# Shaping a nanobody against a GntR-type protein

The surface in question is a mostly helical patch, edged by loops, on an HTH gntR-type domain-containing protein from Paenibacillaceae. All structures and binding effects here are model predictions, and experiments might show something different.

Target sequence: MDRPNTTPLIIQKQNISEELVKYIKQQIIGGELNPGDRIVETKLARELGVSQTPVREAIRHLHGEGIITIVPNKGPMVRTLDMKDVFEIYSVRSMLEGLAIRLATRNATDEQIAELESFYEQMKRKLHDDSVKFLLHDSSHIHRTIIEMSNHTRLISMYQSISFQISLVNRLLGTKSTKRKEVDEHLELIEALKRRDPDHAEETMRRHIFRSYREFVQLNEQKEQPVEYDEKLWL

Starting nanobody (VHH): QVQLVESGGGLVRTGGSLRLSCAASGSISGFQVTKWYRQAPGLQREWIATILPGGAINYASSVEGRFTGSRENEETVYLYLNNLEPEDTAVYYCEVLVLSSGKSYWGQGTQVTVSS

A model of the two together, with the target as the first chain:
């Protein structure tokens, strides 16, 4: 039998649900799907020309990740985030990124740090570029690069498991953060890496993330979460 | 203005093979779902395959096992037609559907003719 290689075909059938997971996440981050929006399985299957099986598999995966919830009589819906969720996401984030920058002070090469500093300088030039409204993608790149600089495979994997929720909270914060604020607050991370003092770097990162959490709390000042989960508890 | 162009059709004997391609003239933004269809004379257009941006593929039962698709890149998709039979004679079309907006792009088709 002279057929094209069938191995990609078998893998491609199994990948439909994985591609749908990625698509749905992208729609949520991009704002095309919002917390509380319903996902209509039959419509999605019809548009793709596939059975409902891979669509249901994608939804089960997203449900297992806590991104989708099944609401009685309404079906699968984008999960809403409350203030408890934000606290839990950011406090875990703080621990992971604190350890990551600590390890990066030891594990990152001078060239890797210089490359990140060059990226930061380009980010800073965007202060005067009216075509760029927000710097959140640039800020996120700095954080992800520091995670990678840790060279800690398990830490990187754990960070990836919450990276979607981090991105979602960052999207909700982004309209409040000025370009100047993003530039000013990320310089300290670059300088902490260059200083190569692991204790100072970890403290700097944890304080940095705490400020972002506090800003989210302030945006939602009618929420129950008290300010007592403040700097002392966070450190 | 982005155009889709199918190519690779032609005349082939029963049992033969062809490679069809669907190429976009430029960049299309968004989650692009490429679909292959065929239309035999006097019949309605038949869906035959769907190819997702990451290369995942779903086939109609009528062609599964004989046809295989692949995505080369964001602009080009292939459909390999193997073990062709006279019943596969049709004009083959590709559609690119941007899933989020519902916008579709269509090619003009490529003729496949399978002789006895």
């Amino acid at each position: 039998m002279d057929r094209p290689n069938t191995t990609p075909l078998i893998i491609q059938k199994q990948n439909i649900s994985e591609e749908l997971v990625k698509y749905i996440k992208q729609q949520i981050i991009g704002g095309e799907l919002n917390p509380g929006d319903r996902i209509v399985e039959t419509k999605l299957a019809r548009e793709l020309g596939v059975s409902q099986t891979p669509v249901r598999e994608a939804i089960r995966h997203l449900h297992g990740e806590g991104i989708i919830t099944i609401v009685p009589n309404k079906g699968p819906m984008v999960r809403t985030l409350d203030m408890k969720d934000v606290f839990e996401i950011y406090s875990v984030r703080s621990m992971l990124e604190g350890l990551a920058i600590r390890l990066a002070t030891r594990n990152a090469t001078d060239e890797q740090i210089a490359e990140l500093e060059s990226f930061y300088e380009q980010m800073k030039r965007k202060l005067h570029d009216d075509s760029v409204k927000f710097l959140l993608h640039d800020s996120s790149h700095i954080h992800r690069t520091i995670i990678e600089m840790s060279n800690h495979t398990r830490l990187i994997s754990m960070y990836q498991s919450i990276s979607f929720q981090i991105s979602l909270v960052n999207r909700l914060l982004g309209t409040k953060s000025t370009k100047r604020k993003e530039v000013d607050e990320h310089l300290e991370l670059i300088e902490a890496l260059k200083r190569r003092d692991p204790d100072h770097a970890e403290e700097t990162m944890r304080r940095h993330i705490f400020r972002s959490y506090r800003e989210f709390v302030q945006l939602n000042e009618q929420k129950e979460q008290p300010v007592e989960y403040d700097e002392k508890l966070w450190l | 203005q982005v155009q889709l162009v199918e190519s690779g059709g032609g005349l082939v004997r029963t049992g033969g093979s062809l490679r069809l391609s669907c190429a976009a003239s430029g960049s299309i933004s968004g989650f692009q779902v490429t679909k292959w269809y065929r239309q035999a004379p006097g019949l309605q257009r038949e869906w035959i395959a769907t190819i997702l941006p990451g290369g995942a593929i779903n086939y109609a039962s009528s062609v599964e096992g004989r046809f295989t698709g692949s995505r080369e890149n964001e602009e080009t998709v292939y459909l390999y037609l193997n073990n062709l039979e006279p019943e596969d004679t049709a004009v083959y079309y590709c559609e690119v559907l941007v899933l989020s907006s519902g916008k579709s792009y269509w090619g003009q088709g490529t003729q496949v003719t399978v002789s006895s």

Numbering runs sequentially along each chain, without an antibody scheme. A script chooses the changes, all in the binder, and each variant is compared with the current lead, initially the starting nanobody.

## P53H and A56Y

Problem: What happens when CDR2 gains two aromatic rings through P53H and A56Y?

Solution: The variant underperforms in silico. Neither it nor the starting nanobody can be placed reliably on the target, so contacts cannot explain the difference. Both changes are dropped.

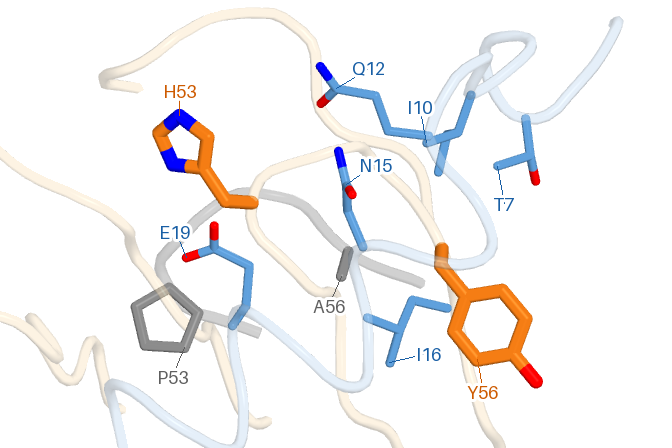
P53H and A56Y with target residues N15, I16 and E19; old side chains are gray, new ones orange and the target's blue. Only one of the repeated predictions is pictured each time, with dashes for its possible hydrogen bonds; the text counts only contacts that most of the models share.

## L52F and N58A

Problem: How does the binder fare with L52F and N58A, both in CDR2?

Solution: Predicted binding is much stronger. A defined pose emerges where there was none, with F52 resting against the target's I16, E19, L48 and V50, and A58 grazing I16 and V50. The phenyl ring plausibly covers this largely nonpolar patch while alanine leaves room nearby, though neither change is tested alone. This variant becomes the current lead.

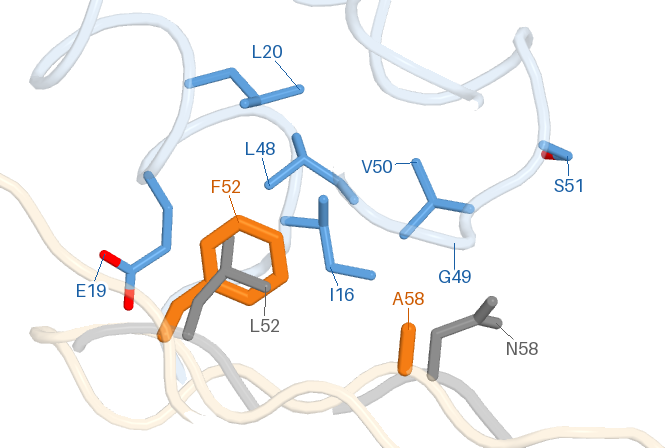
L52F and N58A with target residues I16, E19, L48 and V50.

## F52N and S100G

Problem: What follows from F52N in CDR2 together with S100G in CDR3?

Solution: The pair is predicted to destabilize the complex greatly. In the current lead, F52 covers the nonpolar patch and S100 touches the target's loop residue E32; the variant has no dependable placement. A small amide probably replaces the ring poorly, and glycine may loosen CDR3.

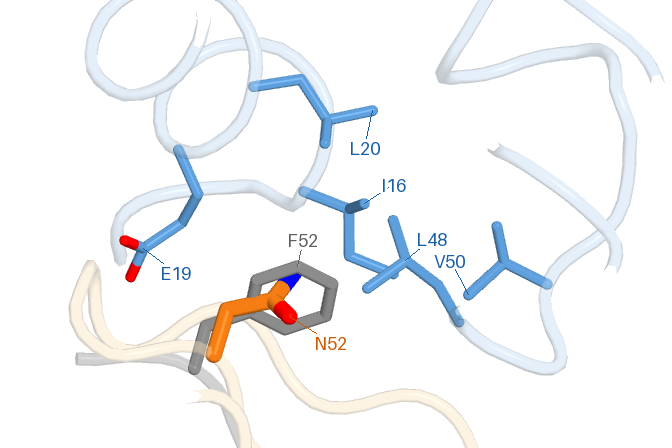
F52N laid onto the earlier pose, with target residues I16, L48 and V50.

## G54Q and A58V

Problem: What is the effect of enlarging two CDR2 residues with G54Q and A58V?

Solution: This is expected to be a far weaker binder. G54's backbone hydrogen bonds to the target's E19 in the current lead, and A58 lightly touches I16 and V50. No clear pose survives, perhaps because added bulk at either position disturbs the loop's close approach.

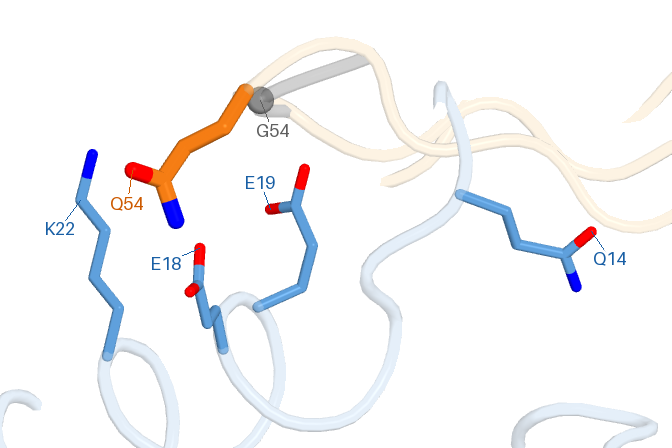
G54Q with target residues E18, E19 and K22.

## F52D and G54A

Problem: How do the CDR2 changes F52D and G54A compare with the current lead?

Solution: They underperform badly in silico, leaving the binder's position uncertain. Aspartate puts a negative charge where the ring met the target's nonpolar side chains and acidic E19, a likely mismatch. Whether alanine could keep G54's backbone bond to E19 remains unknown.

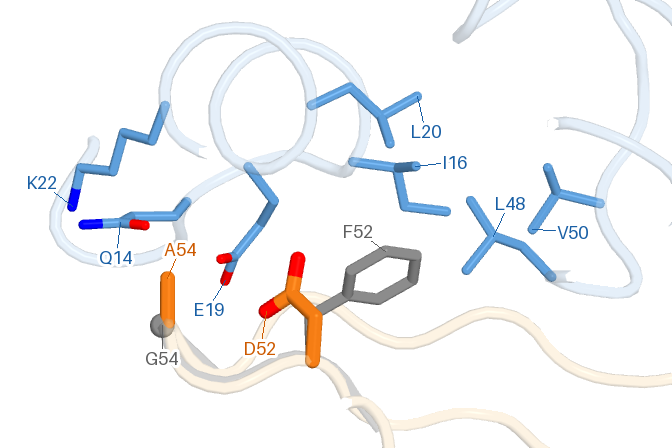
F52D and G54A laid onto the earlier pose, with target residues I16, E19 and L48.

## T50W and A56R

Problem: What do T50W and A56R, two larger side chains in CDR2, do?

Solution: Predicted binding is far weaker, with no settled pose. In the current lead, T50 hydrogen bonds to the backbone of the target's L48, while A56 nestles against N15, I16 and E19 and bonds to E19 through its backbone. Tryptophan removes the threonine hydroxyl, and arginine may be too long for alanine's niche.

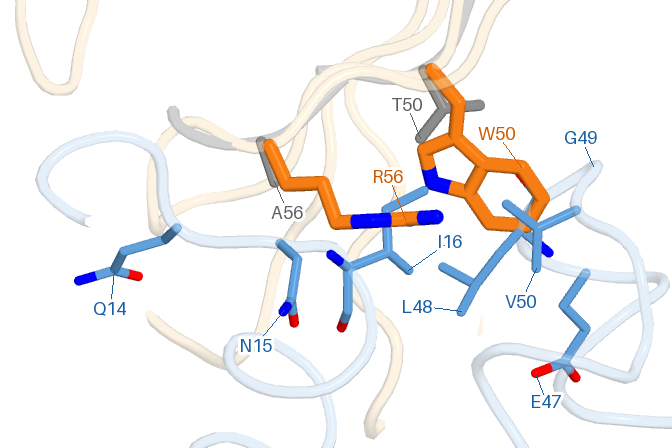
T50W and A56R laid onto the earlier pose, with target residues N15, I16 and L48.

## K35S and F52W

Problem: What results from pairing K35S in CDR1 with F52W in CDR2?

Solution: The variant falls far behind in silico and cannot be positioned with confidence. K35 reaches the backbone of the target's E47 in the current lead, a hydrogen bond serine is probably too short to make. Tryptophan stays aromatic but may fit F52's patch poorly; either change could be responsible.

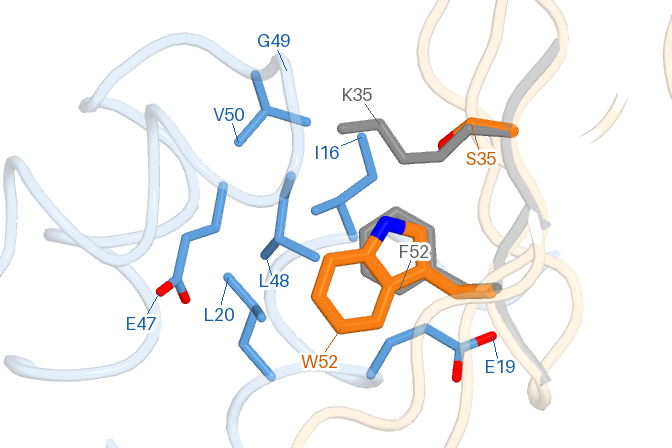
K35S and F52W laid onto the earlier pose, with target residues I16, E47 and L48.

## G54S and L99Y

Problem: What comes of adding hydroxyls with G54S in CDR2 and L99Y in CDR3?

Solution: Predicted binding is essentially unchanged. S54 keeps the backbone bond to the target's E19 and adds another hydrogen bond to it. Where L99 lay against the target's Y23 and L48, Y99 contacts K22, Y23 and Q26, hydrogen bonds to E19, and bonds to Q27 through its backbone.

The pose also shifts: the binder's F31 moves from Y23 to Q26, G55 loses its backbone bond to E19, and A56 leaves I16. Gains and losses appear to cancel, and the current lead stays.

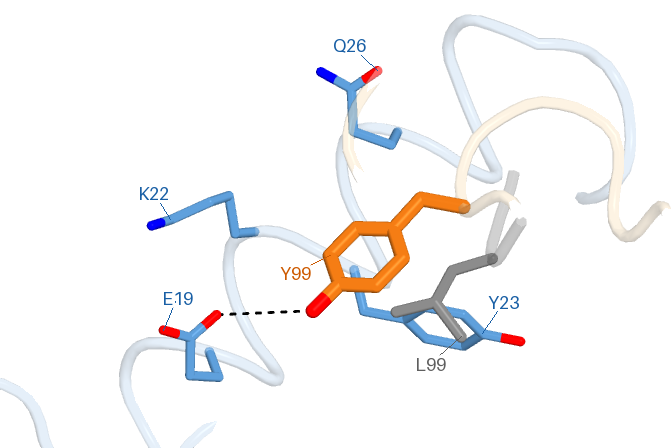
L99Y, with the old binder laid onto the new pose, and target residues E19, K22, Y23 and Q26.

## G54S and L97F

Problem: How does G54S behave alongside L97F in CDR3?

Solution: This combination is predicted to destabilize the complex severely, and the pose becomes unreliable. In the current lead, G54 bonds to the target's E19 and L97 only brushes E47. Since serine was tolerated with L99Y, suspicion falls on the bulkier F97, although such a faint contact explains little.

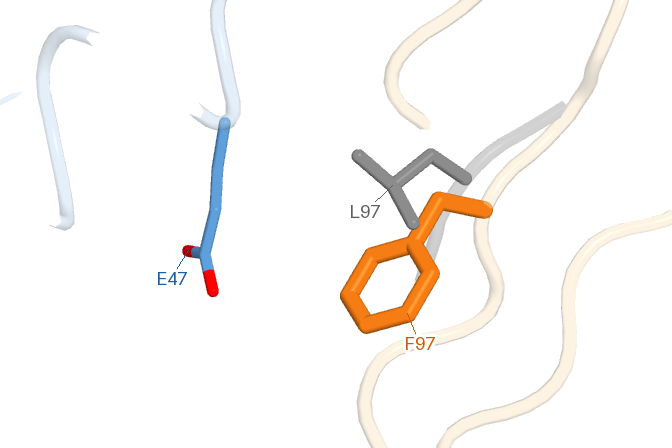
L97F laid onto the earlier pose, with target residue E47.

## P53N and A56R

Problem: What does the CDR2 pairing of P53N and A56R bring?

Solution: A much weaker binder is expected, and no clear placement emerges. P53 scarcely meets the target's E19, but its ring may hold the loop in shape. Arginine again replaces the closely fitted A56, suggesting that attraction to E19 does not repay its bulk, though it is never tested alone.

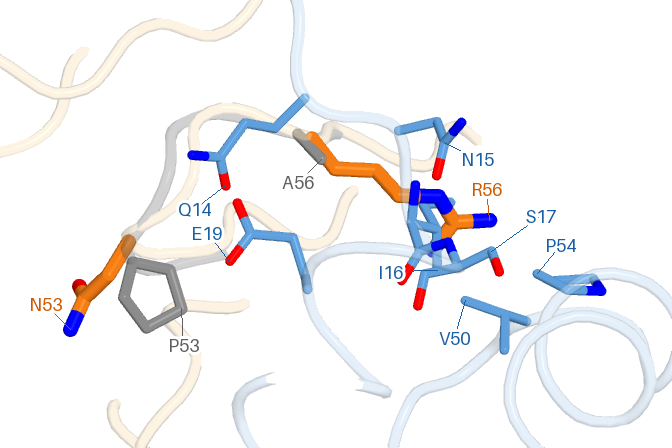
P53N and A56R laid onto the earlier pose, with target residues N15, I16 and E19.

## F52P and G55S

Problem: How does CDR2 respond to F52P and G55S?

Solution: Predicted binding weakens sharply, and the binder has no defined position. Proline gives up the ring that spanned the target's I16 and L48, and it constrains the backbone. Serine may also distort the turn from which G55 hydrogen bonds to the target's E19.

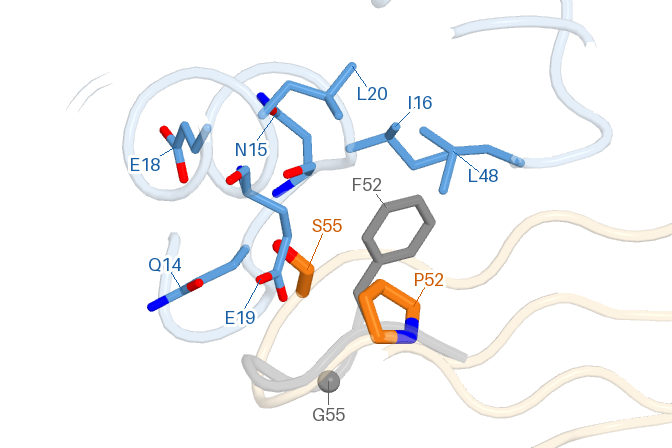
F52P and G55S laid onto the earlier pose, with target residues I16, E19 and L48.

## I57K and L99K

Problem: What happens with two lysines, I57K in CDR2 and L99K in CDR3?

Solution: The variant underperforms by a wide margin in silico, with its pose unresolved. I57 has only a glancing contact with the target's I16, whereas L99 lies against Y23 and L48. A charge between those largely nonpolar side chains is plausibly the greater cost.

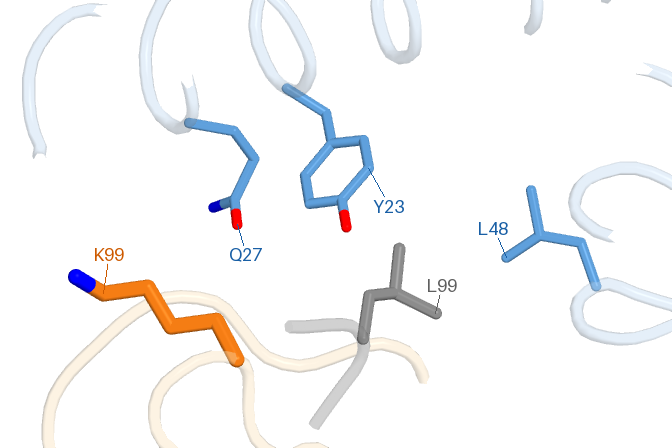
L99K laid onto the earlier pose, with target residues Y23, Q27 and L48.

## F31E and A56S

Problem: What is the result of F31E in CDR1 combined with A56S in CDR2?

Solution: Predicted binding is much weaker, and no trustworthy pose remains. Glutamate removes the ring that rested on the target's Y23. Serine adds a hydroxyl where A56 fits against N15, I16 and E19, possibly too snug a place for it. This variant alone cannot separate the two effects.

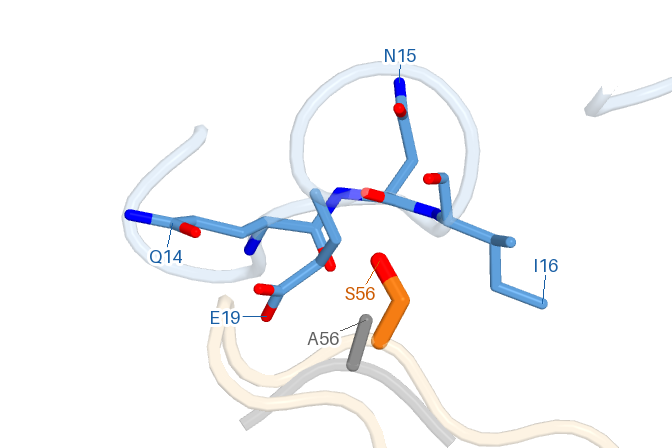
A56S laid onto the earlier pose, with target residues N15, I16 and E19.

## G54N and L99Q

Problem: How do two amides, G54N in CDR2 and L99Q in CDR3, fare?

Solution: They are predicted to destabilize the complex substantially, leaving its arrangement uncertain. Asparagine may disturb G54's backbone bond to the target's E19. Glutamine probably covers the target's Y23 and L48 less well than leucine, without offering tyrosine's broad ring instead.

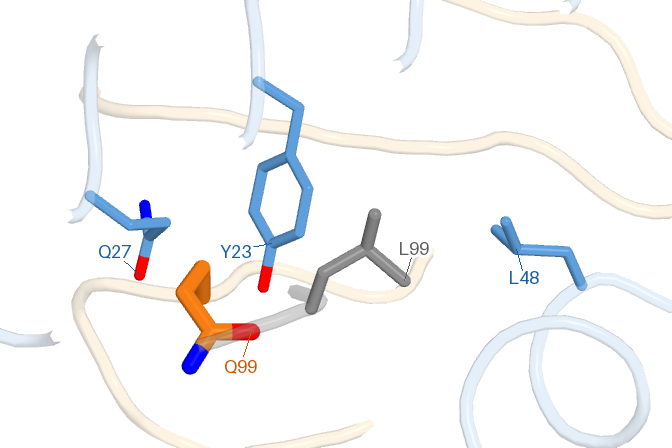
L99Q laid onto the earlier pose, with target residues Y23, Q27 and L48.

## V33I and G54Y

Problem: What do V33I in CDR1 and G54Y in CDR2 do together?

Solution: The result is expected to be a far weaker binder, with no convincing placement. V33 already contacts the target's L48, so an extra carbon might crowd it. Tyrosine is the more drastic change, adding a large ring where glycine's backbone approaches the target's E19.

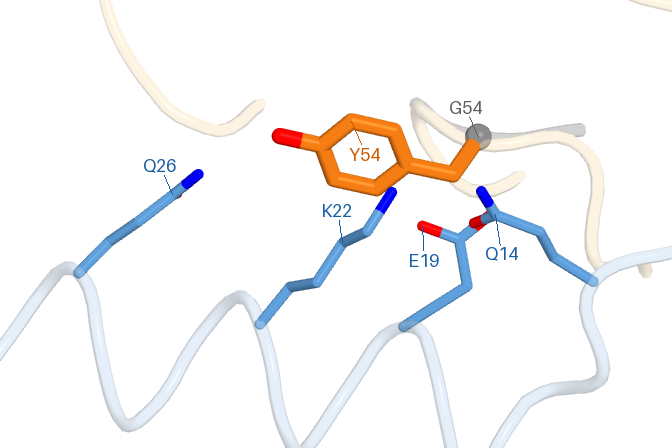
G54Y laid onto the earlier pose, with target residues E19, K22 and Q26.

## K35Y and F52G

Problem: What follows from K35Y in CDR1 and F52G in CDR2?

Solution: The variant underperforms in silico. It takes a different pose, in which Y35 hydrogen bonds to the backbone of the target's E47, as lysine did. G52 only skims the target's L48 and G49, losing the ring's contacts with I16, E19 and V50. That lost coverage is the likely cost, and the current lead stays.

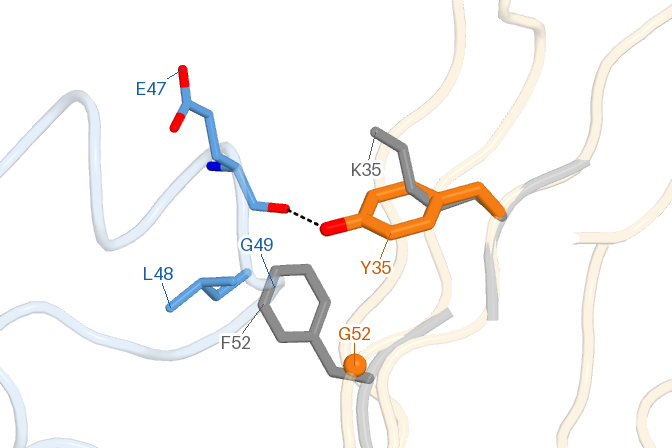
K35Y and F52G, with the old binder laid onto the new pose, and target residues E47, L48 and G49.

## F31E and L99I

Problem: How does F31E in CDR1 behave alongside L99I in CDR3?

Solution: This variant outperforms the current lead in silico. The pose shifts, and E31 meets the target's Q26, whereas F31 lay on Y23. I99 keeps leucine's contact with Y23 but trades L48 for Q26, and the binder's V33 moves from L48 to Y23.

Nonpolar side chains thus still cover Y23, while glutamate plausibly suits the polar Q26. Neither change earns sole credit, but the result points toward A56S as the earlier problem. Both changes are kept.

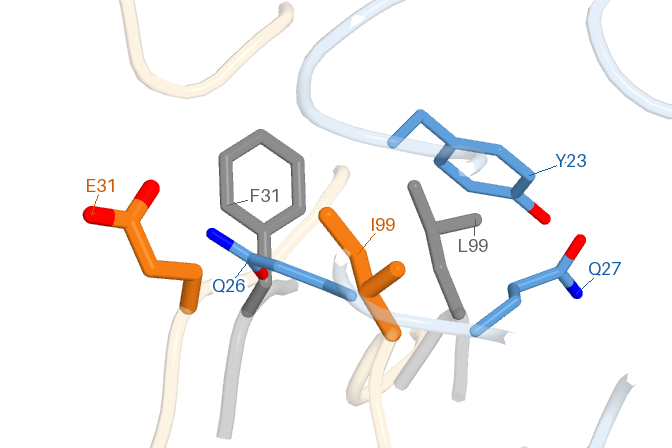
F31E and L99I, with the old binder laid onto the new pose, and target residues Y23, Q26 and Q27.

## What this target wants from a binder

The best design overall carries F31E, L52F, N58A and L99I. Its predicted binding is far stronger than that of the starting nanobody, and its modelled interface is moderately confident.

Final sequence: QVQLVESGGGLVRTGGSLRLSCAASGSISGEQVTKWYRQAPGLQREWIATIFPGGAIAYASSVEGRFTGSRENEETVYLYLNNLEPEDTAVYYCEVLVISSGKSYWGQGTQVTVSS

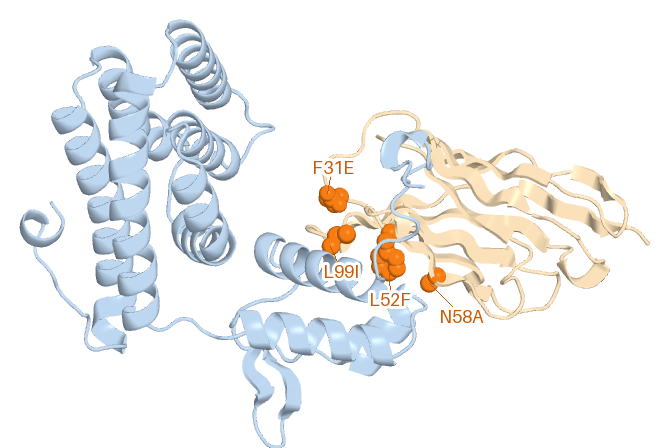
The final complex, with the target pale blue, the binder pale orange and side chains that differ from the start as orange spheres.

The predictions favor phenylalanine at binder position 52, covering the target's I16, E19, L20, L48 and V50. Beside it they favor a compact turn, with G54, G55 and A56 offering backbone hydrogen bonds to the target's E19, and a small alanine at 58. The binder's K35 and T50 supply hydrogen bonds to the backbone of the target's E47 and L48, respectively, while framework residue W47 rests on the target's G49.

Around the target's Y23, the predictions favor aliphatic side chains at binder positions 33, 97 and 99, with E31 and I99 reaching the target's Q26. Serine at 54 with tyrosine at 99 is tolerated but brings no predicted gain.

Because every change came with a partner, the cautions are inferences. The predictions argue against replacing F52, putting lysine or glutamine at 99, crowding positions 50, 54 or 97, and exchanging A56 for a larger or more polar residue.